# Shaping an antibody against adenosylmethionine decarboxylase

The starting design is an antibody Fv lying across helices and adjoining loops of adenosylmethionine decarboxylase from a Thermodesulfobacteriota bacterium. All structures and outcomes here are model predictions, not experimental findings.

Target: MEGKTLLVNIYNVLPELLSSDEIVKLLLIRTIEAADMTPVLHTLQIAHFPIPVKDKGFRGEYGLSAGIVLIESHVYIHTWPEKNYMRYEMSSCKDFGEKKVLNVLKTILGNKIKIEYQAIPWEIKNE

Starting design: VH: EVQLQQSGPELVRPGASMKISCKASGYGSLFDSMNWVKQSHGKNLEWIGLIYEILSFTSYNQKFKGKATLTVDKSSSTAYMELLSLTSEDSAVYYCAREEYDQDTGVRYTYWGQGTTLTVSS VL: QAVVTQESALTTSPGETVTLTCRSSTGAILDYNDLNWVQEKPDHLFTGLIGGVSNRIPGVPARFSGSLIGDKAALTITGAQTEDEAIYFCALLVGPGTVFGGGTKLTVL

A model of the two together, with the target as the first chain:
Amino acid sequence: MEGKTLLVNIYNVLPELLSSDEIVKLLLIRTIEAADMTPVLHTLQIAHFPIPVKDKGFRGEYGLSAGIVLIESHVYIHTWPEKNYMRYEMSSCKDFGEKKVLNVLKTILGNKIKIEYQAIPWEIKNE
Amino acid sequence: EVQLQQSGPELVRPGASMKISCKASGYGSLFDSMNWVKQSHGKNLEWIGLIYEILSFTSYNQKFKGKATLTVDKSSSTAYMELLSLTSEDSAVYYCAREEYDQDTGVRYTYWGQGTTLTVSS
Amino acid sequence: QAVVTQESALTTSPGETVTLTCRSSTGAILDYNDLNWVQEKPDHLFTGLIGGVSNRIPGVPARFSGSLIGDKAALTITGAQTEDEAIYFCALLVGPGTVFGGGTKLTVL
Repeated sequence: MEGKTLLVNIYNVLPELLSSDEIVKLLLIRTIEAADMTPVLHTLQIAHFPIPVKDKGFRGEYGLSAGIVLIESHVYIHTWPEKNYMRYEMSSCKDFGEKKVLNVLKTILGNKIKIEYQAIPWEIKNE
Repeated sequence: EVQLQQSGPELVRPGASMKISCKASGYGSLFDSMNWVKQSHGKNLEWIGLIYEILSFTSYNQKFKGKATLTVDKSSSTAYMELLSLTSEDSAVYYCAREEYDQDTGVRYTYWGQGTTLTVSS
Repeated sequence: QAVVTQESALTTSPGETVTLTCRSSTGAILDYNDLNWVQEKPDHLFTGLIGGVSNRIPGVPARFSGSLIGDKAALTITGAQTEDEAIYFCALLVGPGTVFGGGTKLTVL
């Protein structure tokens, strides 16, 4: 069985988009749709940073981390609003159109973003 | 053939709330969404928000946050928009518009309801 | 924020080809964008025509086509008919949601 992981670095993103639960959820859902994947609905999680840590103040830079499990593996996002930057990761045992996923990111985040990406193939061996 | 049926026209008083329904007559897929649109007198269209029918995820135009609430009853294939604290500026025709995702083309096709006229009288 | 701009009015005659355009303030409209064309006829009758820039919605007459011309989206009516007299809106997905153009009133004389 073969699969791949798409790793995307996204620069020049407006900070207000990177702090928005609605935008990040929309990114997850629309990229899952474009990749023809199936989300496991109850697994959608969002964490906001920094978080309070008892007796240590706050932990983590500003931003959010969000993910959802797919039948085919997962999708995750982590944002850094102060750096105008986010990471996007999709991993799947089902092939998908990387360009379709990237086009969704550009549509939602705007045409002025800068994207750097790589797709890392993997395989499940019968040993 | 009509695929979306909205509730009928409403006359309400300022300060009231009201809920518009939009019933779909077909099976929805995972990525289908119901959009809501306001048409003010003079032809302007404003997108209010959307709700994914099965996922129940919502996205709102910032202008309508706190004014509109979108929900879905999955068992009846009916979407609802509730408008709060009505004023004369809310008098308009409101539409539901369903986006159906076509897996073969990767494109969303849009189908519109017949509209619901809301009049907020003084 | 994003502004979508259309001609306010156009006039054509039966049998002629007419092109309506749609421009976004956020930049060029691209072939992968979610841009829709919608027709409004009297008594609030809205009918979707085009999805995804160029894809005709099933049941829409073949005289309607969507394309890109430079940085703009275009709706072309090849062989306009008197029943095509209507208001035409484009709608573009930008950021969190959809932005509508101001609409083009098409008169068919």

Numbering is sequential along each chain, and residues without a heavy-chain or light-chain label are the target's. Heavy-chain F31, Y52 and L55 cover a hydrophobic patch around I29, I32 and L41. Light-chain D34 forms a salt bridge with R30, while the rest of that light-chain loop reaches T107 and N111. Each step mutates the reference, the best design so far.

## Step 1

What do heavy-chain L50Y, I54L and L55F do? The first position grazes L26's neighbour in space, R30; the second has no steady contact; the third rests on I29 and L41.

Result: The variant is a better predicted binder and becomes the reference. Tyrosine brushes L26, leucine brushes L41, and phenylalanine adds P39. Fuller hydrophobic coverage may help, though no single mutation can be credited.

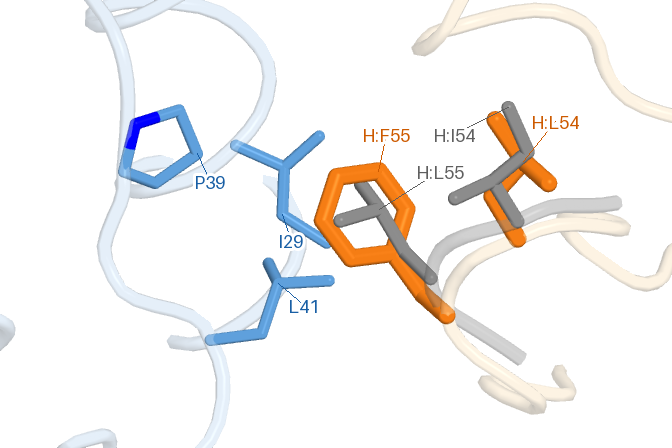
Heavy-chain L55F and I54L, old side chains gray and new orange, beside target I29, P39 and L41 in blue. These views use one predicted model apiece and draw its polar contacts as dashes; a bond that most other predictions lack is treated as absent in the text.

## Step 2

Heavy-chain S59 meets E22, and light-chain Y32 meets N103, K106 and T107. How do heavy-chain S59K and light-chain Y32R fare?

Result: They give a far poorer predicted binder, with no reliable placement. Arginine might be repelled by K106, but no contacts confirm this.

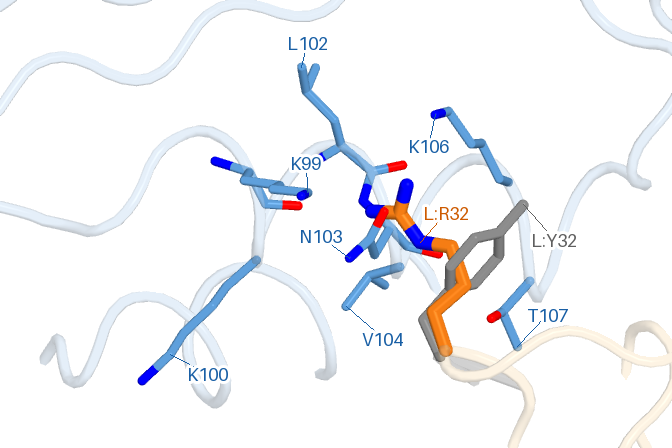
Light-chain Y32R, overlaid on the reference pose, near N103, K106 and T107.

## Step 3

What follows from heavy-chain Y101H and light-chain G95M? The tyrosine lies against E33; the glycine skims I23, L26 and I108.

Result: Predicted binding is about the same, so the reference stays. Histidine keeps E33 and methionine settles against all three hydrophobic residues. Losses elsewhere, including heavy-chain Y52's hydrogen bond to R30, may offset this.

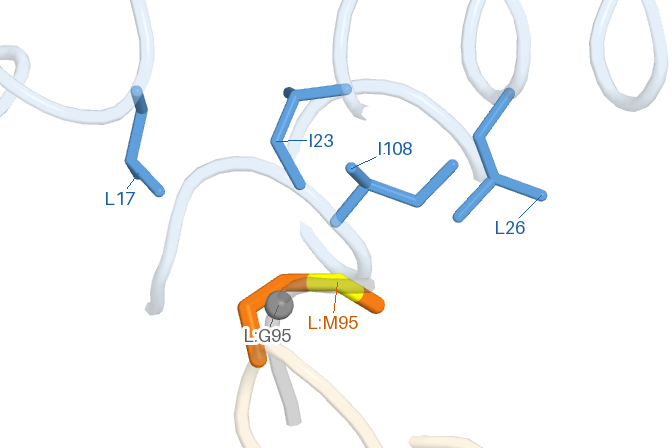
Light-chain G95M among L17, I23, L26 and I108.

## Step 4

Heavy-chain R108 pairs with E33 beside R30, light-chain N33 grazes T107 and N111, and light-chain P96 rests on I23. What about heavy-chain R108E with light-chain N33K and P96R?

Result: This is a much poorer predicted binder that cannot be confidently placed. Glutamate facing E33 is one possible cause among three charge changes.

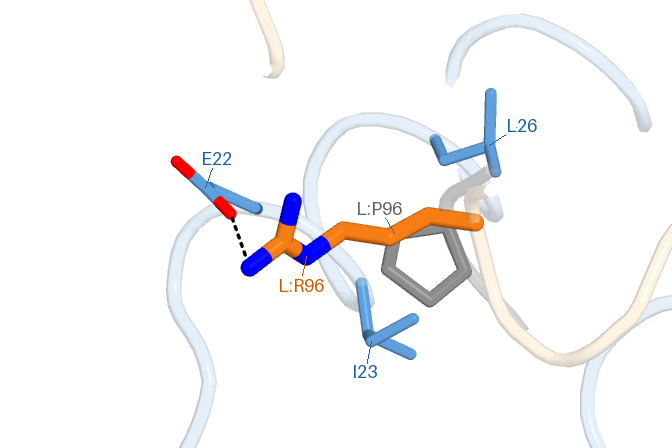
Light-chain P96R near E22, I23 and L26.

## Step 5

How do heavy-chain F55N and R108Y fare with light-chain L30R? Phenylalanine covers I29, P39 and L41, the old arginine meets R30 and E33, and leucine brushes N111.

Result: A far poorer predicted binder emerges. Asparagine keeps only L41, tyrosine lies on R30 and hydrogen-bonds to E33, and the new arginine grazes N111. Lost hydrophobic coverage is a plausible cause.

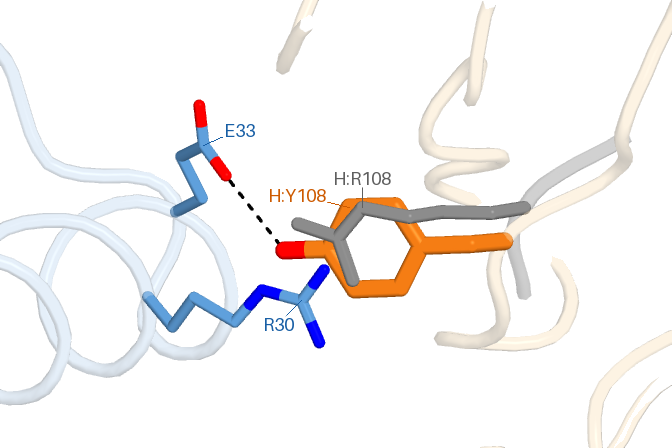
Heavy-chain R108Y beside R30 and E33.

## Step 6

What happens with heavy-chain L30P, F55V and R108P? Leucine skims P39, phenylalanine spans the hydrophobic patch, and arginine contacts R30 and E33.

Result: The design is a much poorer predicted binder. Neither proline makes steady contact, and valine reaches only L41. Prolines may also distort their loops.

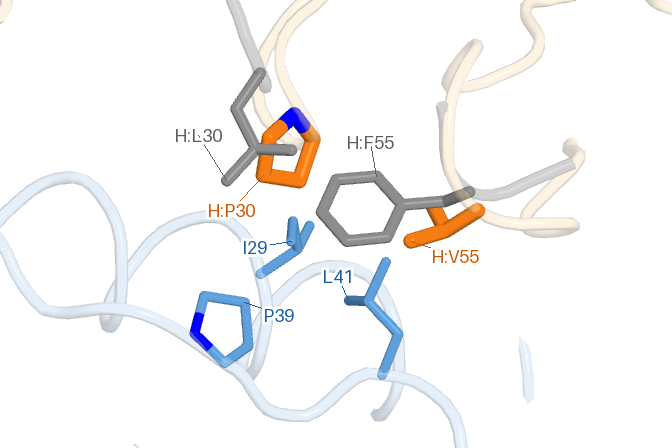
Heavy-chain F55V and L30P near I29, P39 and L41.

## Step 7

Heavy-chain Y52 rests on I29 and hydrogen-bonds to R30; heavy-chain L54 brushes L41. What do heavy-chain Y52Q and L54I change?

Result: The pair makes a poorer predicted binder. Isoleucine sits more firmly on L41, and glutamine keeps I29 but drops the R30 bond, a likely cost.

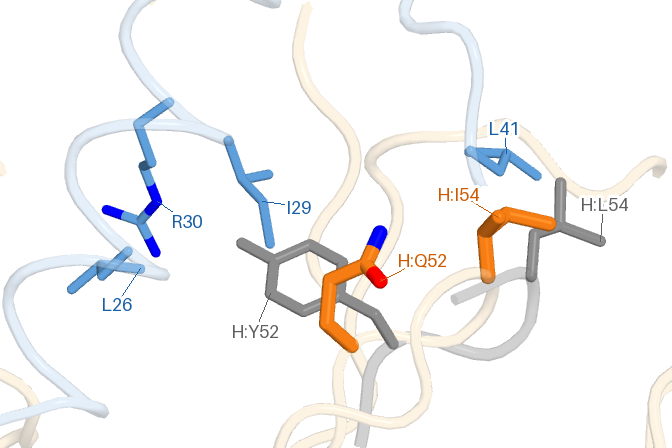
Heavy-chain Y52Q and L54I with L26, I29, R30 and L41.

## Step 8

What comes of heavy-chain Y50K and F55H? Tyrosine grazes L26, while phenylalanine covers I29, P39 and L41.

Result: This variant is a far poorer predicted binder. Lysine finds no steady partner, histidine holds only L41, and heavy-chain Y52 loses I29 and R30. Polar replacements seem ill suited to this greasy surface.

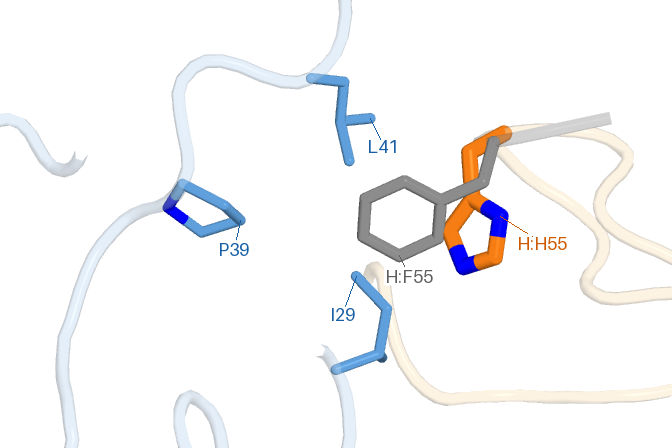
Heavy-chain F55H beside I29, P39 and L41.

## Step 9

Heavy-chain F55 covers the hydrophobic patch, and light-chain L30 skims N111. How do heavy-chain F55L and light-chain L30A compare?

Result: Predicted binding is essentially unchanged, and the reference stands. Alanine has no steady contact; leucine loses P39 but keeps I29 and L41. A large aliphatic side chain apparently suffices in this setting.

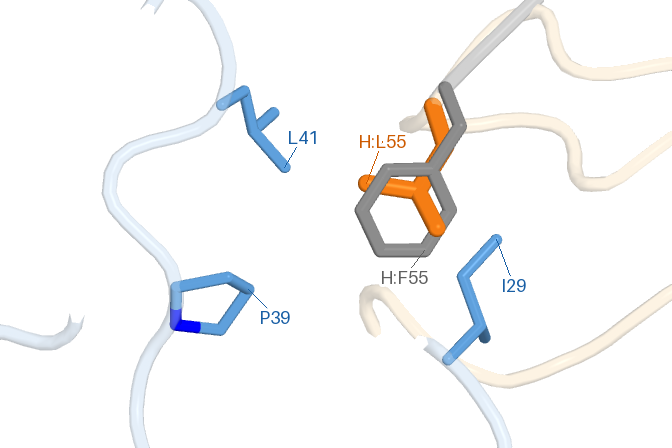
Heavy-chain F55L beside I29, P39 and L41.

## Step 10

What does heavy-chain R108Y do alongside light-chain L30T and G97H? Arginine pairs with E33 close to positively charged R30, leucine grazes N111, and glycine has no steady contact.

Result: A better predicted binder results, and all three mutations enter the reference. Tyrosine lies on R30 and hydrogen-bonds to E33, threonine bonds to N111, and histidine brushes E22. Relieved repulsion and the added bond may both help. Step 5 shares this tyrosine, suggesting its other mutations caused that decline.

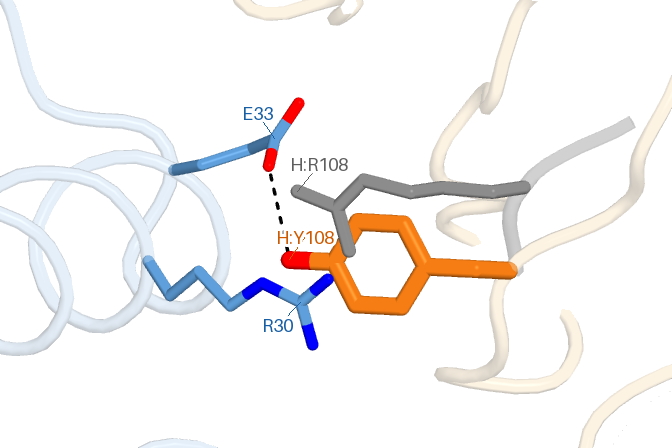
Heavy-chain R108Y with R30 and E33.

## Step 11

Heavy-chain F57 covers K25, I29 and L44, light-chain N33 bonds to N111, and light-chain G95 skims L17, I23, L26 and I108. What about heavy-chain F57I with light-chain N33F and G95W?

Result: Together they make a far poorer predicted binder. Tryptophan presses on L26 and I108, but isoleucine loses L44 and phenylalanine loses N111. The lost contacts probably outweigh the new packing.

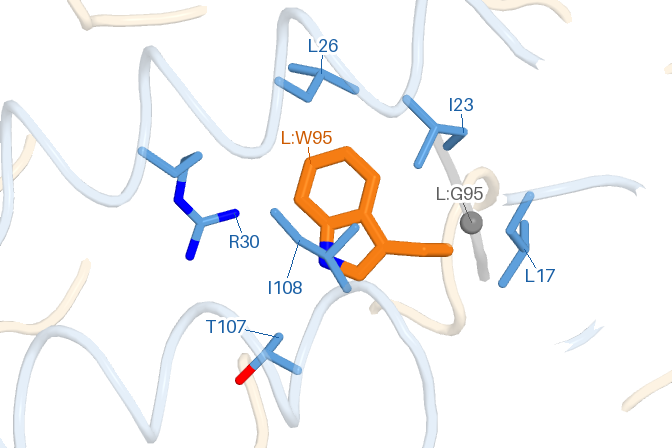
Light-chain G95W near L17, I23, L26 and I108.

## Step 12

How do heavy-chain E53R and light-chain Y32S fare? Glutamate has no steady contact; tyrosine lies against N103 and K106, bonding to K106 and, through backbone, T107.

Result: This is a better predicted binder and the new reference. Serine retains contact with K106 and T107 and adds a possibly helpful hydrogen bond to N111. Arginine has no steady partner, so contacts cannot explain any part it plays.

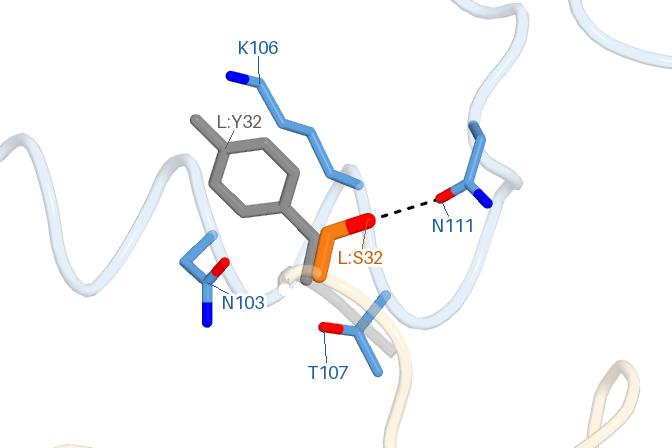
Light-chain Y32S with N103, K106, T107 and N111.

## Step 13

What follows from heavy-chain F31M, F55L and Y101L? The first ring covers I29, I32, E33 and P39; the second now meets L41, L44 and I68; the third touches E33, A34 and K100.

Result: The outcome is a much poorer predicted binder. Methionine keeps its partners, but the leucines retain only L41 and E33, respectively. Heavy-chain F55L, tolerated in step 9, may cost more with its changed partners, or the other mutations may be responsible.

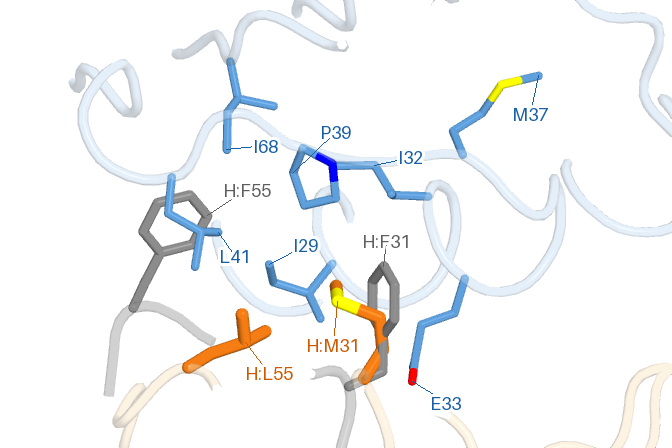
Heavy-chain F31M and F55L near I29, I32, P39, L41 and I68.

## Step 14

Heavy-chain G106 grazes N103, light-chain N33 bonds to N111, and light-chain L93 skims R30, T107 and I108. What do heavy-chain G106V and light-chain N33F and L93P do?

Result: They yield a far poorer predicted binder with no dependable pose. The cause is uncertain, though phenylalanine cannot supply asparagine's side-chain hydrogen bonds.

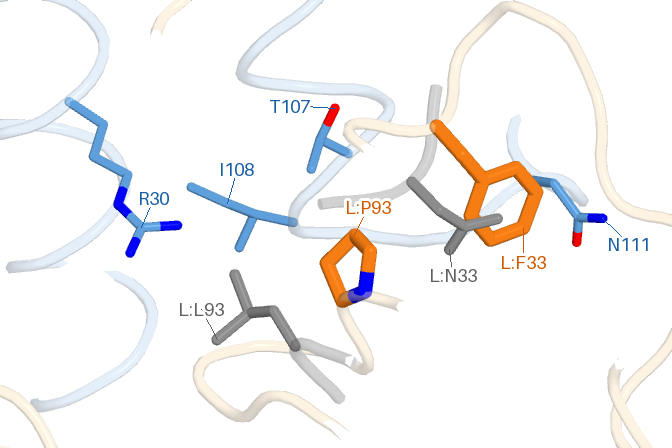
Light-chain L93P and N33F near R30, T107, I108 and N111.

## Step 15

What happens with heavy-chain F55N, Y101H and Q103W? Phenylalanine covers L41, L44 and I68, tyrosine meets E33, A34 and K100, and glutamine bonds to K100 and E33's backbone.

Result: The variant is a much poorer predicted binder, and its placement is unresolved. Lost packing and hydrogen bonds are plausible but unconfirmed causes.

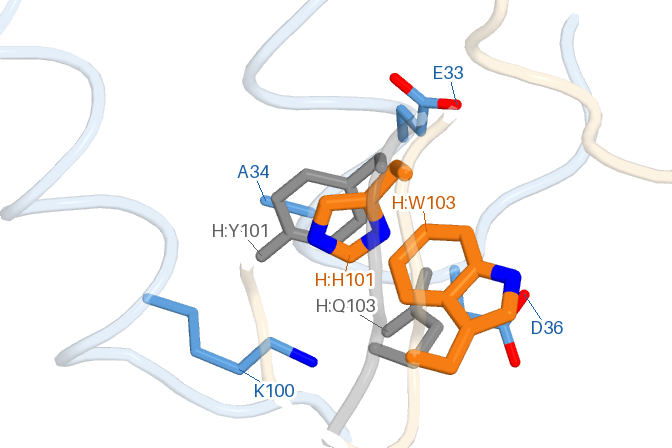
Heavy-chain Q103W and Y101H, overlaid on the reference pose, near E33, A34, D36 and K100.

## The final design

The best design comes from step 12 and is a far better predicted binder than the start, with a confidently modelled interface. It carries heavy-chain L50Y, E53R, I54L, L55F and R108Y, plus light-chain L30T, Y32S and G97H.

Final sequence: VH: EVQLQQSGPELVRPGASMKISCKASGYGSLFDSMNWVKQSHGKNLEWIGYIYRLFSFTSYNQKFKGKATLTVDKSSSTAYMELLSLTSEDSAVYYCAREEYDQDTGVYYTYWGQGTTLTVSS VL: QAVVTQESALTTSPGETVTLTCRSSTGAITDSNDLNWVQEKPDHLFTGLIGGVSNRIPGVPARFSGSLIGDKAALTITGAQTEDEAIYFCALLVGPHTVFGGGTKLTVL

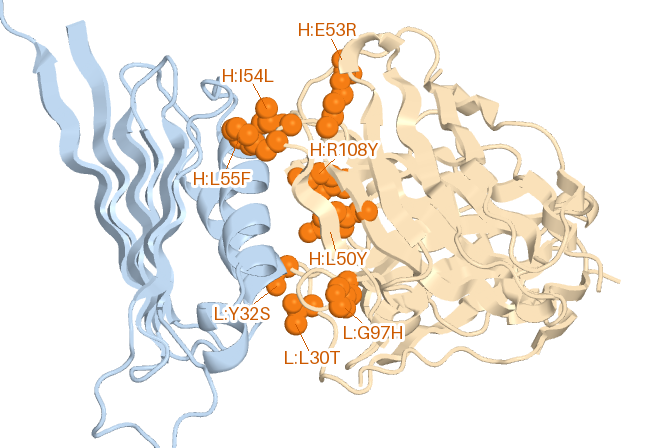
The final complex, target pale blue and binder pale orange, with mutated side chains as orange spheres.

## What this target wants

The predictions favor large hydrophobic side chains at heavy-chain 31, 54, 55 and 57, covering I29, P39, L41 and L44. Around R30 and E33, they favor tyrosines at heavy-chain 52, 101 and 108, with acidic heavy-chain E99 and light-chain D34 pairing with R30. Heavy-chain Q103 bonds to K100, and small polar residues at light-chain 30, 32 and 33 bond to N111.

Because mutations come in groups, the cautions are inferences. The predictions disfavor small or polar residues at heavy-chain 55, phenylalanine at light-chain 33, new prolines in the binding loops, and giving up heavy-chain Y52's hydrogen bond to R30 without compensating contacts.